Stepwise substitution of a nanobody against a mechanosensitive ion channel

The target was a mechanosensitive ion channel from Methanoculleus, represented by this sequence: MVTLPNSKVSSSVIVNYALPDVKLKIKIPISAAYGSDIKRVKEILIEIGCEAAARSKYVLSDPAPSAYFLEFGASSLDFMLIIWARAFNLAWDVQDYVNTRVYERFAEEGIEIPFPQMDVHMRE

The starting binder was a nanobody, numbered here sequentially along its chain: QVQLQESGGGLVQAGGSLRLSCTVSGRTSNVYAMGWFRQAAGKGREFVAAMYLLSGRTYHTDSVKGRFTISKDSAKNTMYLQMNSLKPEDTAVYYCAHLLGISGSTSDAEADNWGQGTQVTVSS

The predicted pose of the binder on its target:
């Protein structure tokens, strides 16, 4: 099966080179276990977004990073961190950095990374 | 780039107290983590304390826990290090730093910008 995903990325990238105020939105999904402190998770995500902006001239500090609690997932509380950037192909590098720091910060803060849940039915 | 100015150092007897100040100016829009390092004569710089400005979460190296407290006054763009129960081993030049990240598990931090330093001398 062949999908046609490219129109969102390719056309935006080409047009953006012509504009002096290009700002690209990078959306990074993060999950935390049920029972986690939602306010604390959002603060950690925003702090990590600020780390990314301080470490790269291509990741913007204005607009500032933002974090949202999106939904109650099947096995997790699901969040979105939004970071802004000037460079079109930084998304993977930024996501890698953010995910690594989330792993470290969740461990430091005692926030559990979610595990799948399943029902086990034993037949005799 | 942020500009950092330390003050409050001096000579103090063992058991005494000092409060160091760090005034932050310049490009402050992406300042999210700050810390203190120190350097004794003939030694490398070592981590002392750090703080995330959004959450207020603080970290201190083991040798200063219970004696030193990092804090901030956001209205004055100033960070503080309150140093109590000072020991001769605390004698060093103390540096305020803008931090790219804080590792709570190793009580360490990565800095990208430093102040000029302020001398603290603790006599026995």
């Amino acid at each position: 099966m062949v999908t046609l995903p490219n129109s969102k990325v390719s056309s935006s990238v080409i047009v953006n080179y012509a504009l002096p105020d290009v700002k690209l939105k990078i959306k990074i999904p993060i999950s935390a276990a049920y029972g986690s402190d939602i306010k604390r998770v959002k603060e950690i995500l925003i702090e990590i977004g600020c780390e990314a902006a301080a470490r790269s001239k291509y990741v913007l500090s204005d607009p500032a990073p933002s974090a949202y609690f999106l939904e109650f997932g099947a096995s997790s509380l699901d969040f979105m961190l939004i970071i802004w950037a000037r460079a079109f192909n930084l998304a993977w590098d930024v996501q890698d950095y953010v995910n690594t720091r989330v792993y470290e910060r969740f461990a430091e803060e005692g926030i559990e990374i979610p595990f799948p849940q399943m029902d086990v039915h034993m037949r005799e | 780039q942020v500009q950092l100015q330390e003050s409050g150092g001096g000579l103090v007897q063992a058991g005494g107290s000092l409060r160091l100040s760090c005034t932050v100016s310049g490009r402050t829009s992406n300042v999210y983590a700050m810390g203190w390092f120190r350097q004794a004569a003939g030694k490398g710089r070592e981590f002392v304390a750090a703080m995330y400005l959004l959450s207020g979460r603080t970290y201190h190296t083991d040798s200063v826990k219970g004696r030193f407290t990092i804090s901030k006054d956001s209205a004055k763009n100033t960070m503080y290090l309150q140093m109590n129960s000072l020991k001769p081993e605390d004698t060093a030049v103390y540096y305020c730093a803008h931090l790219l990240g804080i590792s709570g598990s190793t009580s360490d931090a990565e800095a990208d910008n430093w102040g000029q330093g302020t001398q603290v001398t603790v006599s026995s």

Every structure and binding outcome described below was computed, and none was measured.

The first step put arginine in place of the binder's Tyr59, in CDR2, and tryptophan in place of Leu100, in CDR3. Compared with the starting design, which served as the template, the pair produced far looser predicted binding. Tyr59 had only grazed target Arg105, Glu108 and Glu109, while Leu100 had rested against target Ala54 and Arg55. The variant could not be placed reliably on the target, so neither substitution could be singled out.

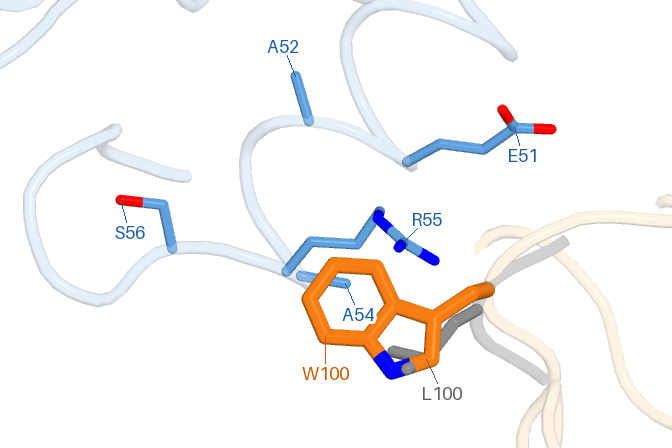
Tryptophan in place of binder Leu100, overlaid on the template's pose near target Ala54 and Arg55, with the old side chain gray, the new one orange and target residues blue. Each close-up shows one of several predicted models, with close polar atoms joined by dashes; a bond that most other predictions lack is treated as absent in the text.

Under isoleucine in place of Leu54 and threonine in place of Ile102, predicted binding was much worse. The binder's Leu54, in CDR2, had lain against Glu43, Ile46 and Glu47 of a target helix, and the backbone of Ile102, in CDR3, had hydrogen-bonded to target Arg101. No dependable complex emerged. Isoleucine branches closer to the backbone than leucine and may have fitted the helix poorly, but the threonine could equally have been responsible.

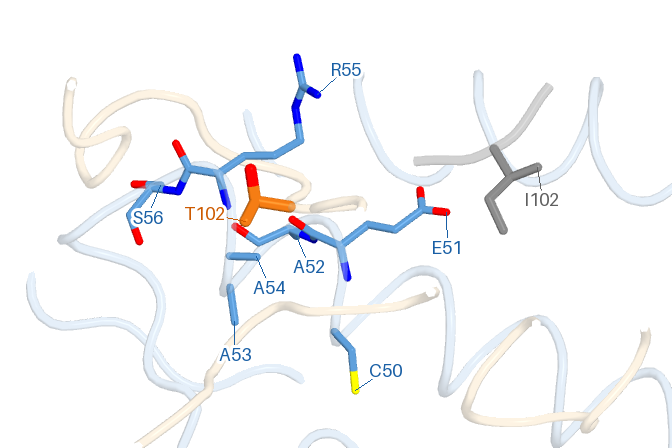
Threonine in place of binder Ile102, overlaid on the template's pose near target Cys50, Glu51 and Ala54.

The variant with glutamate in place of Leu100 was predicted to engage the target far less strongly than the template did. The leucine had contacted target Ala54 and Arg55, whereas the glutamate's position remained uncertain. Although Arg55 might have offered a salt bridge, an added negative charge was perhaps unwelcome on a surface already rich in glutamates.

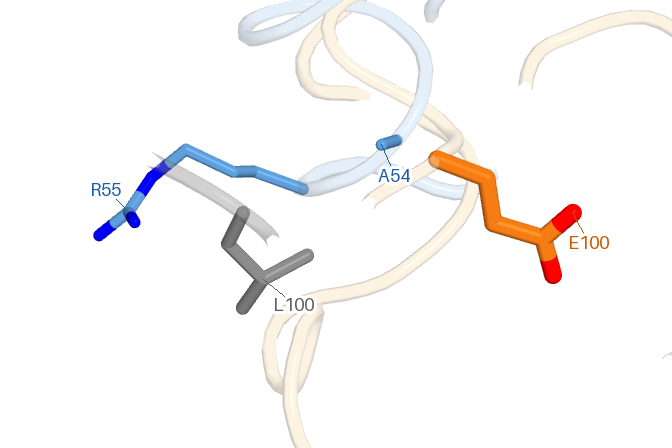
Glutamate in place of binder Leu100, overlaid on the template's pose beside target Ala54 and Arg55.

With phenylalanine in place of Gly101 and aspartate in place of Ser103, both in CDR3, predicted binding was greatly improved. The glycine had scarcely reached target Glu51, but the new ring lay against target Glu51, Arg55 and Arg101, whose long side chains offer nonpolar surface beneath their charged tips. Ser103 had brushed target Glu108, while Asp103 made no lasting contact.

Elsewhere, binder Arg57 gained a hydrogen bond to the backbone of target Glu108, and Tyr59 settled against that same residue. The binder lost the hydrogen bonds from Tyr52 to target Glu51 and from Ile102 to target Arg101, along with the packing of Leu100 on target Ala54. The ring seemed the likelier source of the gain, though it was not tested alone. This variant became the template.

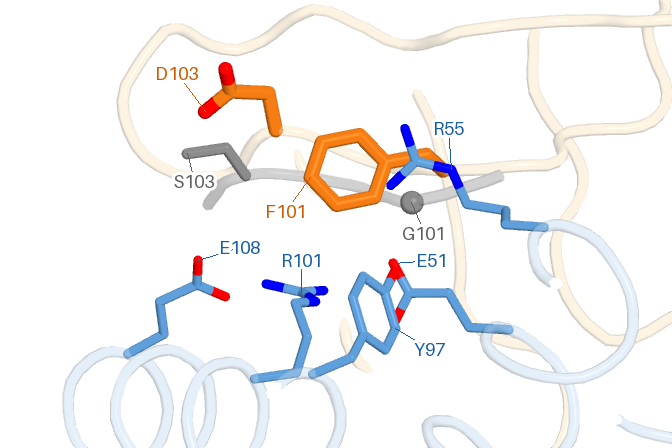
Phenylalanine in place of binder Gly101 and aspartate in place of Ser103, with target Glu51, Arg55, Arg101 and Glu108.

The next step set arginine in place of Tyr52, in CDR2, and the variant was predicted to bind far more weakly than the template. The tyrosine had packed against target Glu47 and Arg105 and hydrogen-bonded to target Arg101. With arginine, no binding arrangement could be trusted. A flexible, positive side chain between two target arginines probably brought repulsion as well as the loss of a flat packing surface.

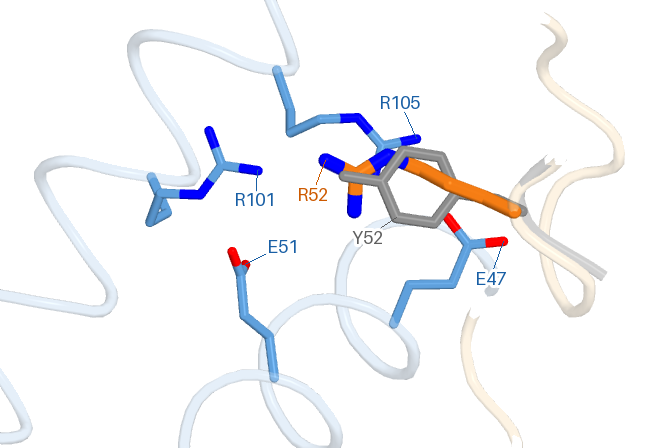
Arginine in place of binder Tyr52, overlaid on the template's pose among target Glu47, Glu51, Arg101 and Arg105.

Arginine in place of Tyr52, combined with valine in place of Leu100, produced far looser predicted binding than the template. The tyrosine's ring and hydroxyl were again removed, while Leu100 had by now been only lightly touching target Glu51, Ala54 and Arg55. The complex was poorly defined, and since the arginine alone had done as much, little could be learned about valine.

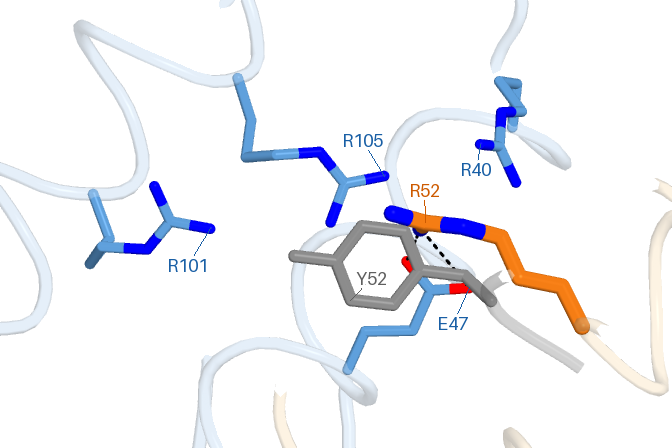
Arginine in place of binder Tyr52, with target Glu47, Arg101 and Arg105.

Under aspartate in place of Ser55, in CDR2, computed binding was much worse. The serine had hydrogen-bonded to target Glu47 through both its backbone and its side chain. Aspartate would replace a hydroxyl donor with a carboxylate facing another carboxylate, a plausible reason why the variant found no settled position.

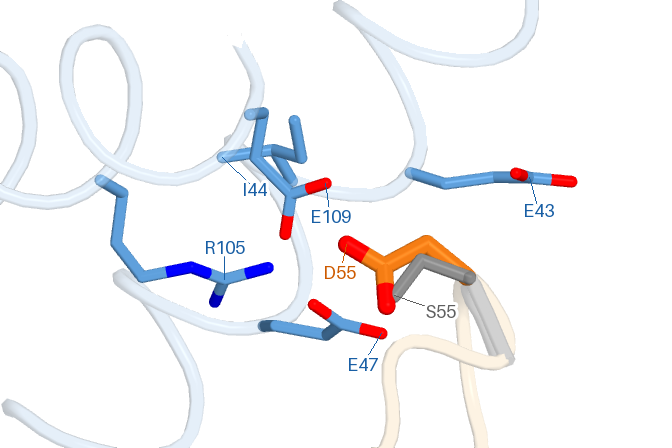
Aspartate in place of binder Ser55, overlaid on the template's pose near target Glu43 and Glu47.

A variant carrying glutamine in place of Tyr32, valine in place of Leu53 and lysine in place of Phe101 was predicted to engage the target far less strongly than the template. Tyr32, in CDR1, had covered target Cys50 and Glu51, Leu53 had skimmed target Glu47, and Phe101 had packed on target Glu51, Arg55 and Arg101. No reliable complex was obtained. Trading both rings for flexible polar chains may have removed too much packing, but the individual effects were not separable.

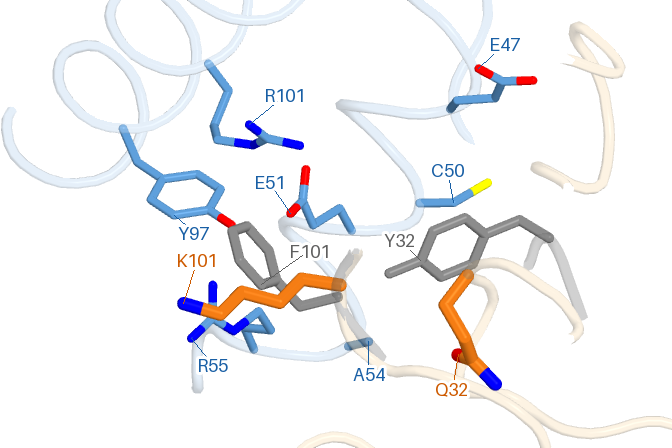
Glutamine in place of binder Tyr32 and lysine in place of Phe101, overlaid on the template's pose near target Cys50, Glu51, Arg55 and Arg101.

With serine in place of Asn30, glycine in place of Phe101 and glycine in place of Ser107, predicted binding was impaired. Asn30, in CDR1, had hydrogen-bonded to Ser61 in a target loop, which the shorter serine hardly reached. Gly101 kept only a faint contact with target Glu51, and position 107 had no regular partner in either form. Binder Leu100 regained its packing on target Ala54, but Leu54 lost its packing on target Glu47 and Arg57 its bond to the Glu108 backbone. The result was consistent with a useful ring at binder position 101, without proving it.

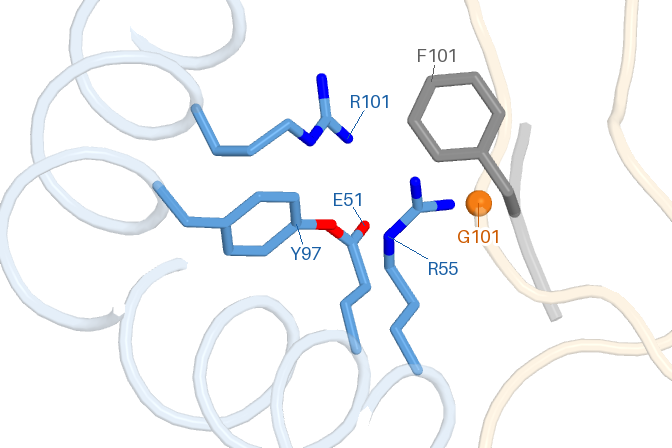
Glycine in place of binder Phe101, with target Glu51, Arg55, Tyr97 and Arg101.

The next step placed methionine at Leu99, arginine at Leu100 and serine at Asp103, and this variant was predicted to bind more tightly than the template. Positions 99 and 103 made no sustained contact before or after, and Arg100, like the leucine, only brushed target Glu51 and Ala54. Binder Tyr52 regained its hydrogen bond to target Glu51 and packed against it, while Phe101 and Glu110 lost, respectively, their packing and salt bridge with target Arg55. A more positive CDR3 may have suited the acidic surface, but the contacts did not clearly explain the gain. The variant became the template, with position 103 back to its original serine.

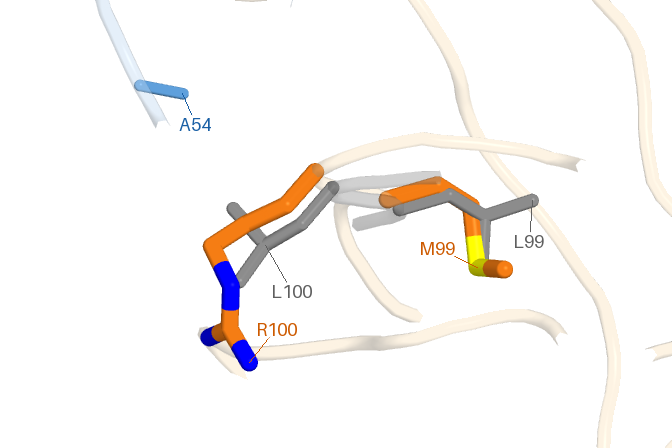
Arginine in place of binder Leu100 and methionine in place of Leu99, with target Ala54.

Lysine in place of Arg27, alanine in place of Tyr32 and proline in place of Tyr52 together produced far looser predicted binding. Arg27, in CDR1, had been in marginal contact with target Asp62. The tyrosines had done much more, Tyr32 covering target Cys50, Glu51 and Ala54, and Tyr52 bridging the target's Glu47 and Glu51 to its Arg101 and Arg105. Their removal was the likeliest reason that the variant could not be positioned with any certainty.

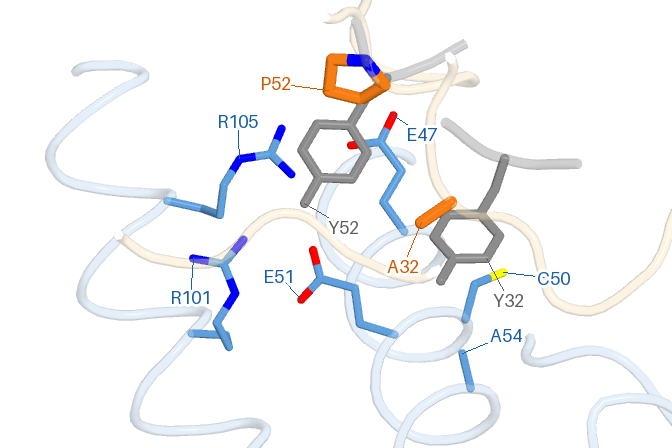
Proline in place of binder Tyr52 and alanine in place of Tyr32, overlaid on the template's pose near target Cys50, Glu51, Arg101 and Arg105.

Under phenylalanine in place of Tyr32, predicted binding was better. The ring still covered target Cys50, Glu51 and Ala54, and only the hydroxyl was gone. That group had shown no hydrogen bond to the target, so a wholly nonpolar ring probably suited the cysteine and alanine better. Binder Asn30 recovered its hydrogen bond to target Ser61 and Ser55 packed against target Glu43, although Arg57 lost its bond to the Glu108 backbone. The substitution was carried into the template.

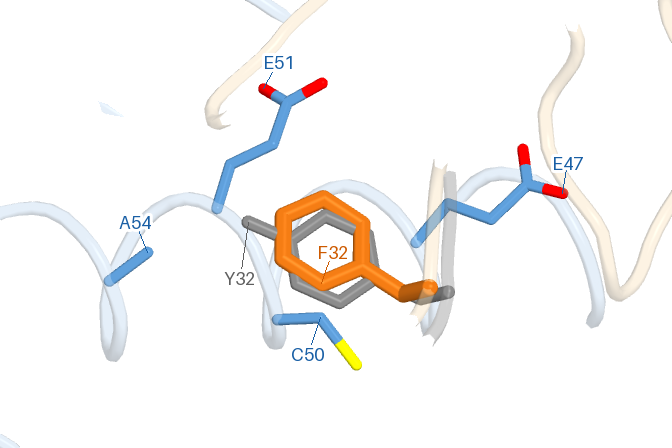
Phenylalanine in place of binder Tyr32, with target Cys50, Glu51 and Ala54.

The variant with phenylalanine in place of Tyr52 and lysine in place of Arg100 was predicted to engage the target far less strongly than the template. Its placement was unresolved, but phenylalanine could not supply the hydrogen bonds that Tyr52 had made to target Glu51 and Arg101. Arg100 had merely grazed Glu51, and lysine kept its charge. Suspicion therefore fell on the missing hydroxyl, which, unlike that at position 32, had partners, although the lysine could not be excluded.

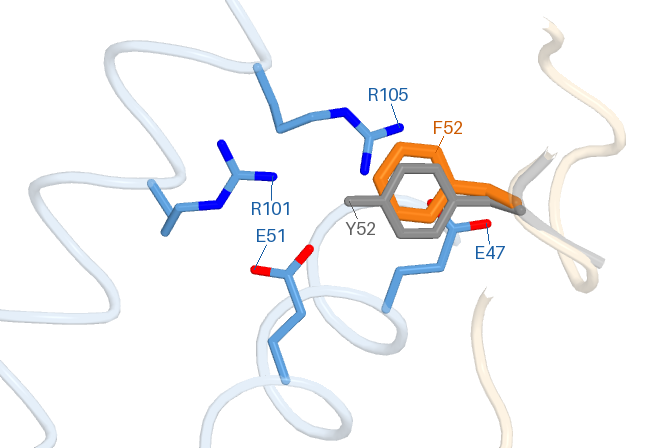
Phenylalanine in place of binder Tyr52, overlaid on the template's pose among target Glu47, Glu51, Arg101 and Arg105.

With asparagine in place of Ser29, tyrosine in place of Phe32 and arginine in place of Tyr52, predicted binding was severely impaired. Ser29, in CDR1, had lacked a consistent partner, and the tyrosine reversed the favorable change beside target Cys50 and Ala54. Earlier templates had bound in the models with Tyr32, so the absence of a well-defined complex pointed mainly to the arginine at position 52.

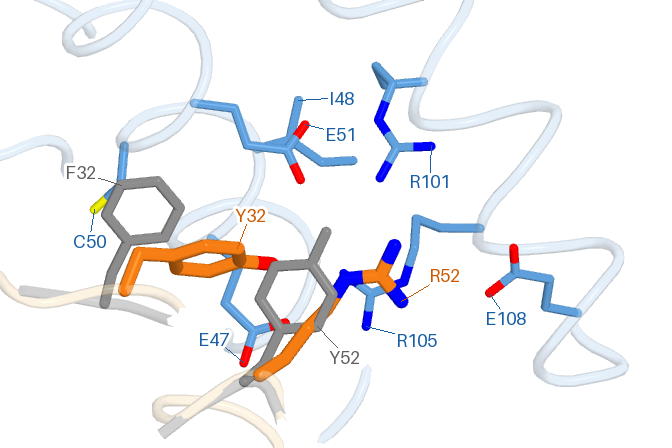
Tyrosine in place of binder Phe32 and arginine in place of Tyr52, overlaid on the template's pose near target Glu47, Cys50, Glu51, Arg101 and Arg105.

With lysine in place of Arg57, in CDR2, variant and template were predicted to bind about equally. The arginine had both packed against target Glu109 and formed a salt bridge with it, and lysine kept only the packing. The backbone of binder Gly104 gained a hydrogen bond to target Glu108. Either this compensated or the salt bridge had contributed little. The template kept Arg57.

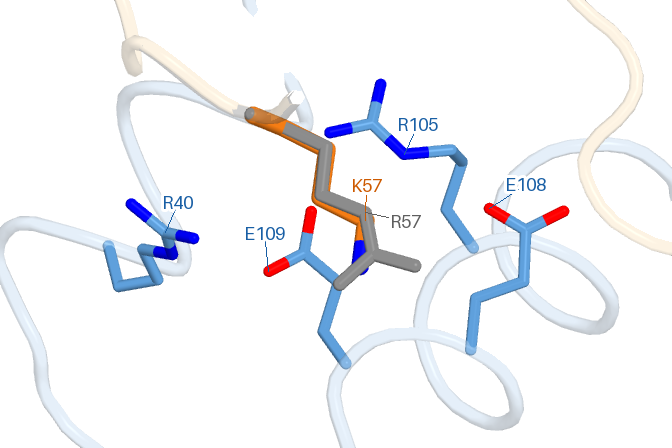
Lysine in place of binder Arg57, with target Arg105, Glu108 and Glu109.

Phenylalanine in place of Tyr52, isoleucine in place of Leu54 and tyrosine in place of Ser55 produced far looser predicted binding. The original CDR2 residues had together gripped target Glu43, Ile46 and Glu47, with Tyr52 also bonding to target Glu51 and Arg101. The variant yielded no credible arrangement. The lost hydroxyl, the altered branching and a bulky ring in the serine's position could each have contributed.

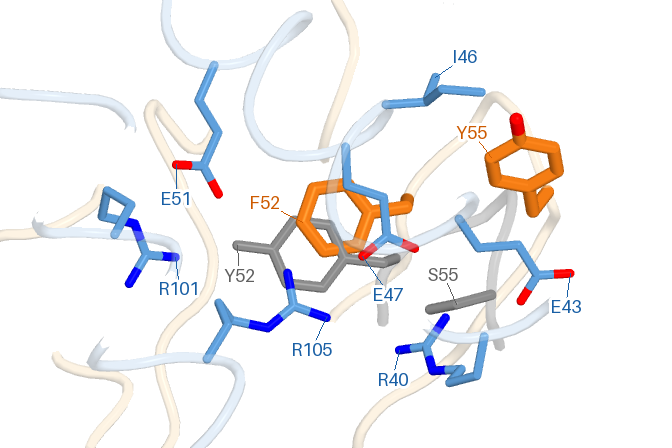
Phenylalanine in place of binder Tyr52 and tyrosine in place of Ser55, with target Glu43, Glu47, Glu51 and Arg101.

Under aspartate in place of Asn30, tryptophan in place of Tyr59 and leucine in place of Phe101, predicted binding was essentially unaffected. Asp30 kept only a slight contact with target Ser61. Tyr59 had packed on and hydrogen-bonded to target Glu108, whereas tryptophan leaned on target Arg105. Leu101 lay against target Glu51 as the phenylalanine had, suggesting that nonpolar bulk could serve there without a ring, though offsetting effects were possible. The template was retained.

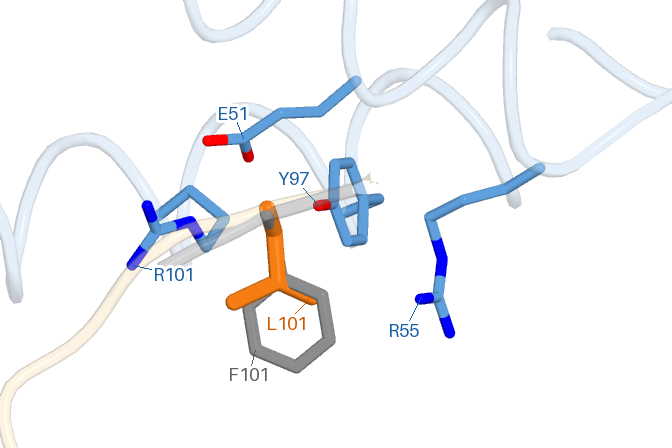
Leucine in place of binder Phe101, with target Glu51, Arg55, Tyr97 and Arg101.

The variant with arginine alone in place of Tyr52 was predicted to engage the target far less strongly than the current template. Without the ring against target Glu47 and Arg105 and the hydroxyl bonded to target Glu51 and Arg101, the complex was again indeterminate. The gains made in CDR1 and CDR3 had evidently not made this substitution tolerable.

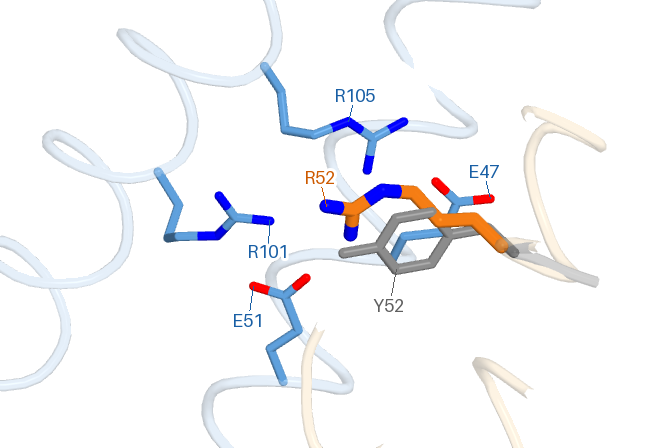
Arginine in place of binder Tyr52, overlaid on the template's pose beside target Glu47, Glu51, Arg101 and Arg105.

The best design overall carried phenylalanine in place of Tyr32, methionine in place of Leu99, arginine in place of Leu100 and phenylalanine in place of Gly101. It had a confidently modelled interface and was predicted to bind far better than the starting nanobody. Its sequence was: QVQLQESGGGLVQAGGSLRLSCTVSGRTSNVFAMGWFRQAAGKGREFVAAMYLLSGRTYHTDSVKGRFTISKDSAKNTMYLQMNSLKPEDTAVYYCAHMRFISGSTSDAEADNWGQGTQVTVSS

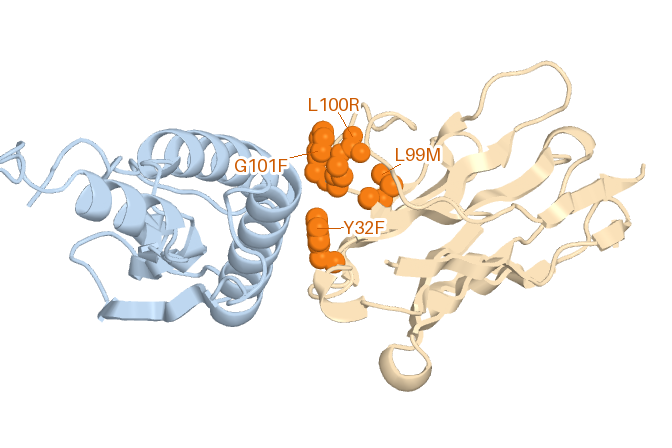
The whole final complex, with the target pale blue, the binder pale orange and the side chains that differ from the start shown as orange spheres.

The predictions favored a binder that laid nonpolar side chains along the target's charged helices and gave its polar groups definite partners. CDR2 appeared to carry the core of the interface, with Tyr52 bonded to target Glu51 and Arg101, Leu54 against target Glu43, Ile46 and Glu47, and the small hydroxyl-bearing Ser55 bonded to Glu47. Beside these, the models preferred phenylalanine at binder position 32, over target Cys50 and Ala54, and a sizeable nonpolar residue at binder position 101, against target Glu51. The backbone of Ile102 added a hydrogen bond to target Arg101, and Met99 and Arg100 were favored only as part of a combined change.

The edges seemed more permissive, accepting arginine or lysine at position 57 and, in combination, aspartate at 30 and tryptophan at 59. The clearest things to avoid, by prediction, were arginine at binder position 52, aspartate at 55 and glutamate at 100, and no variant that gave up Tyr52 retained its predicted binding.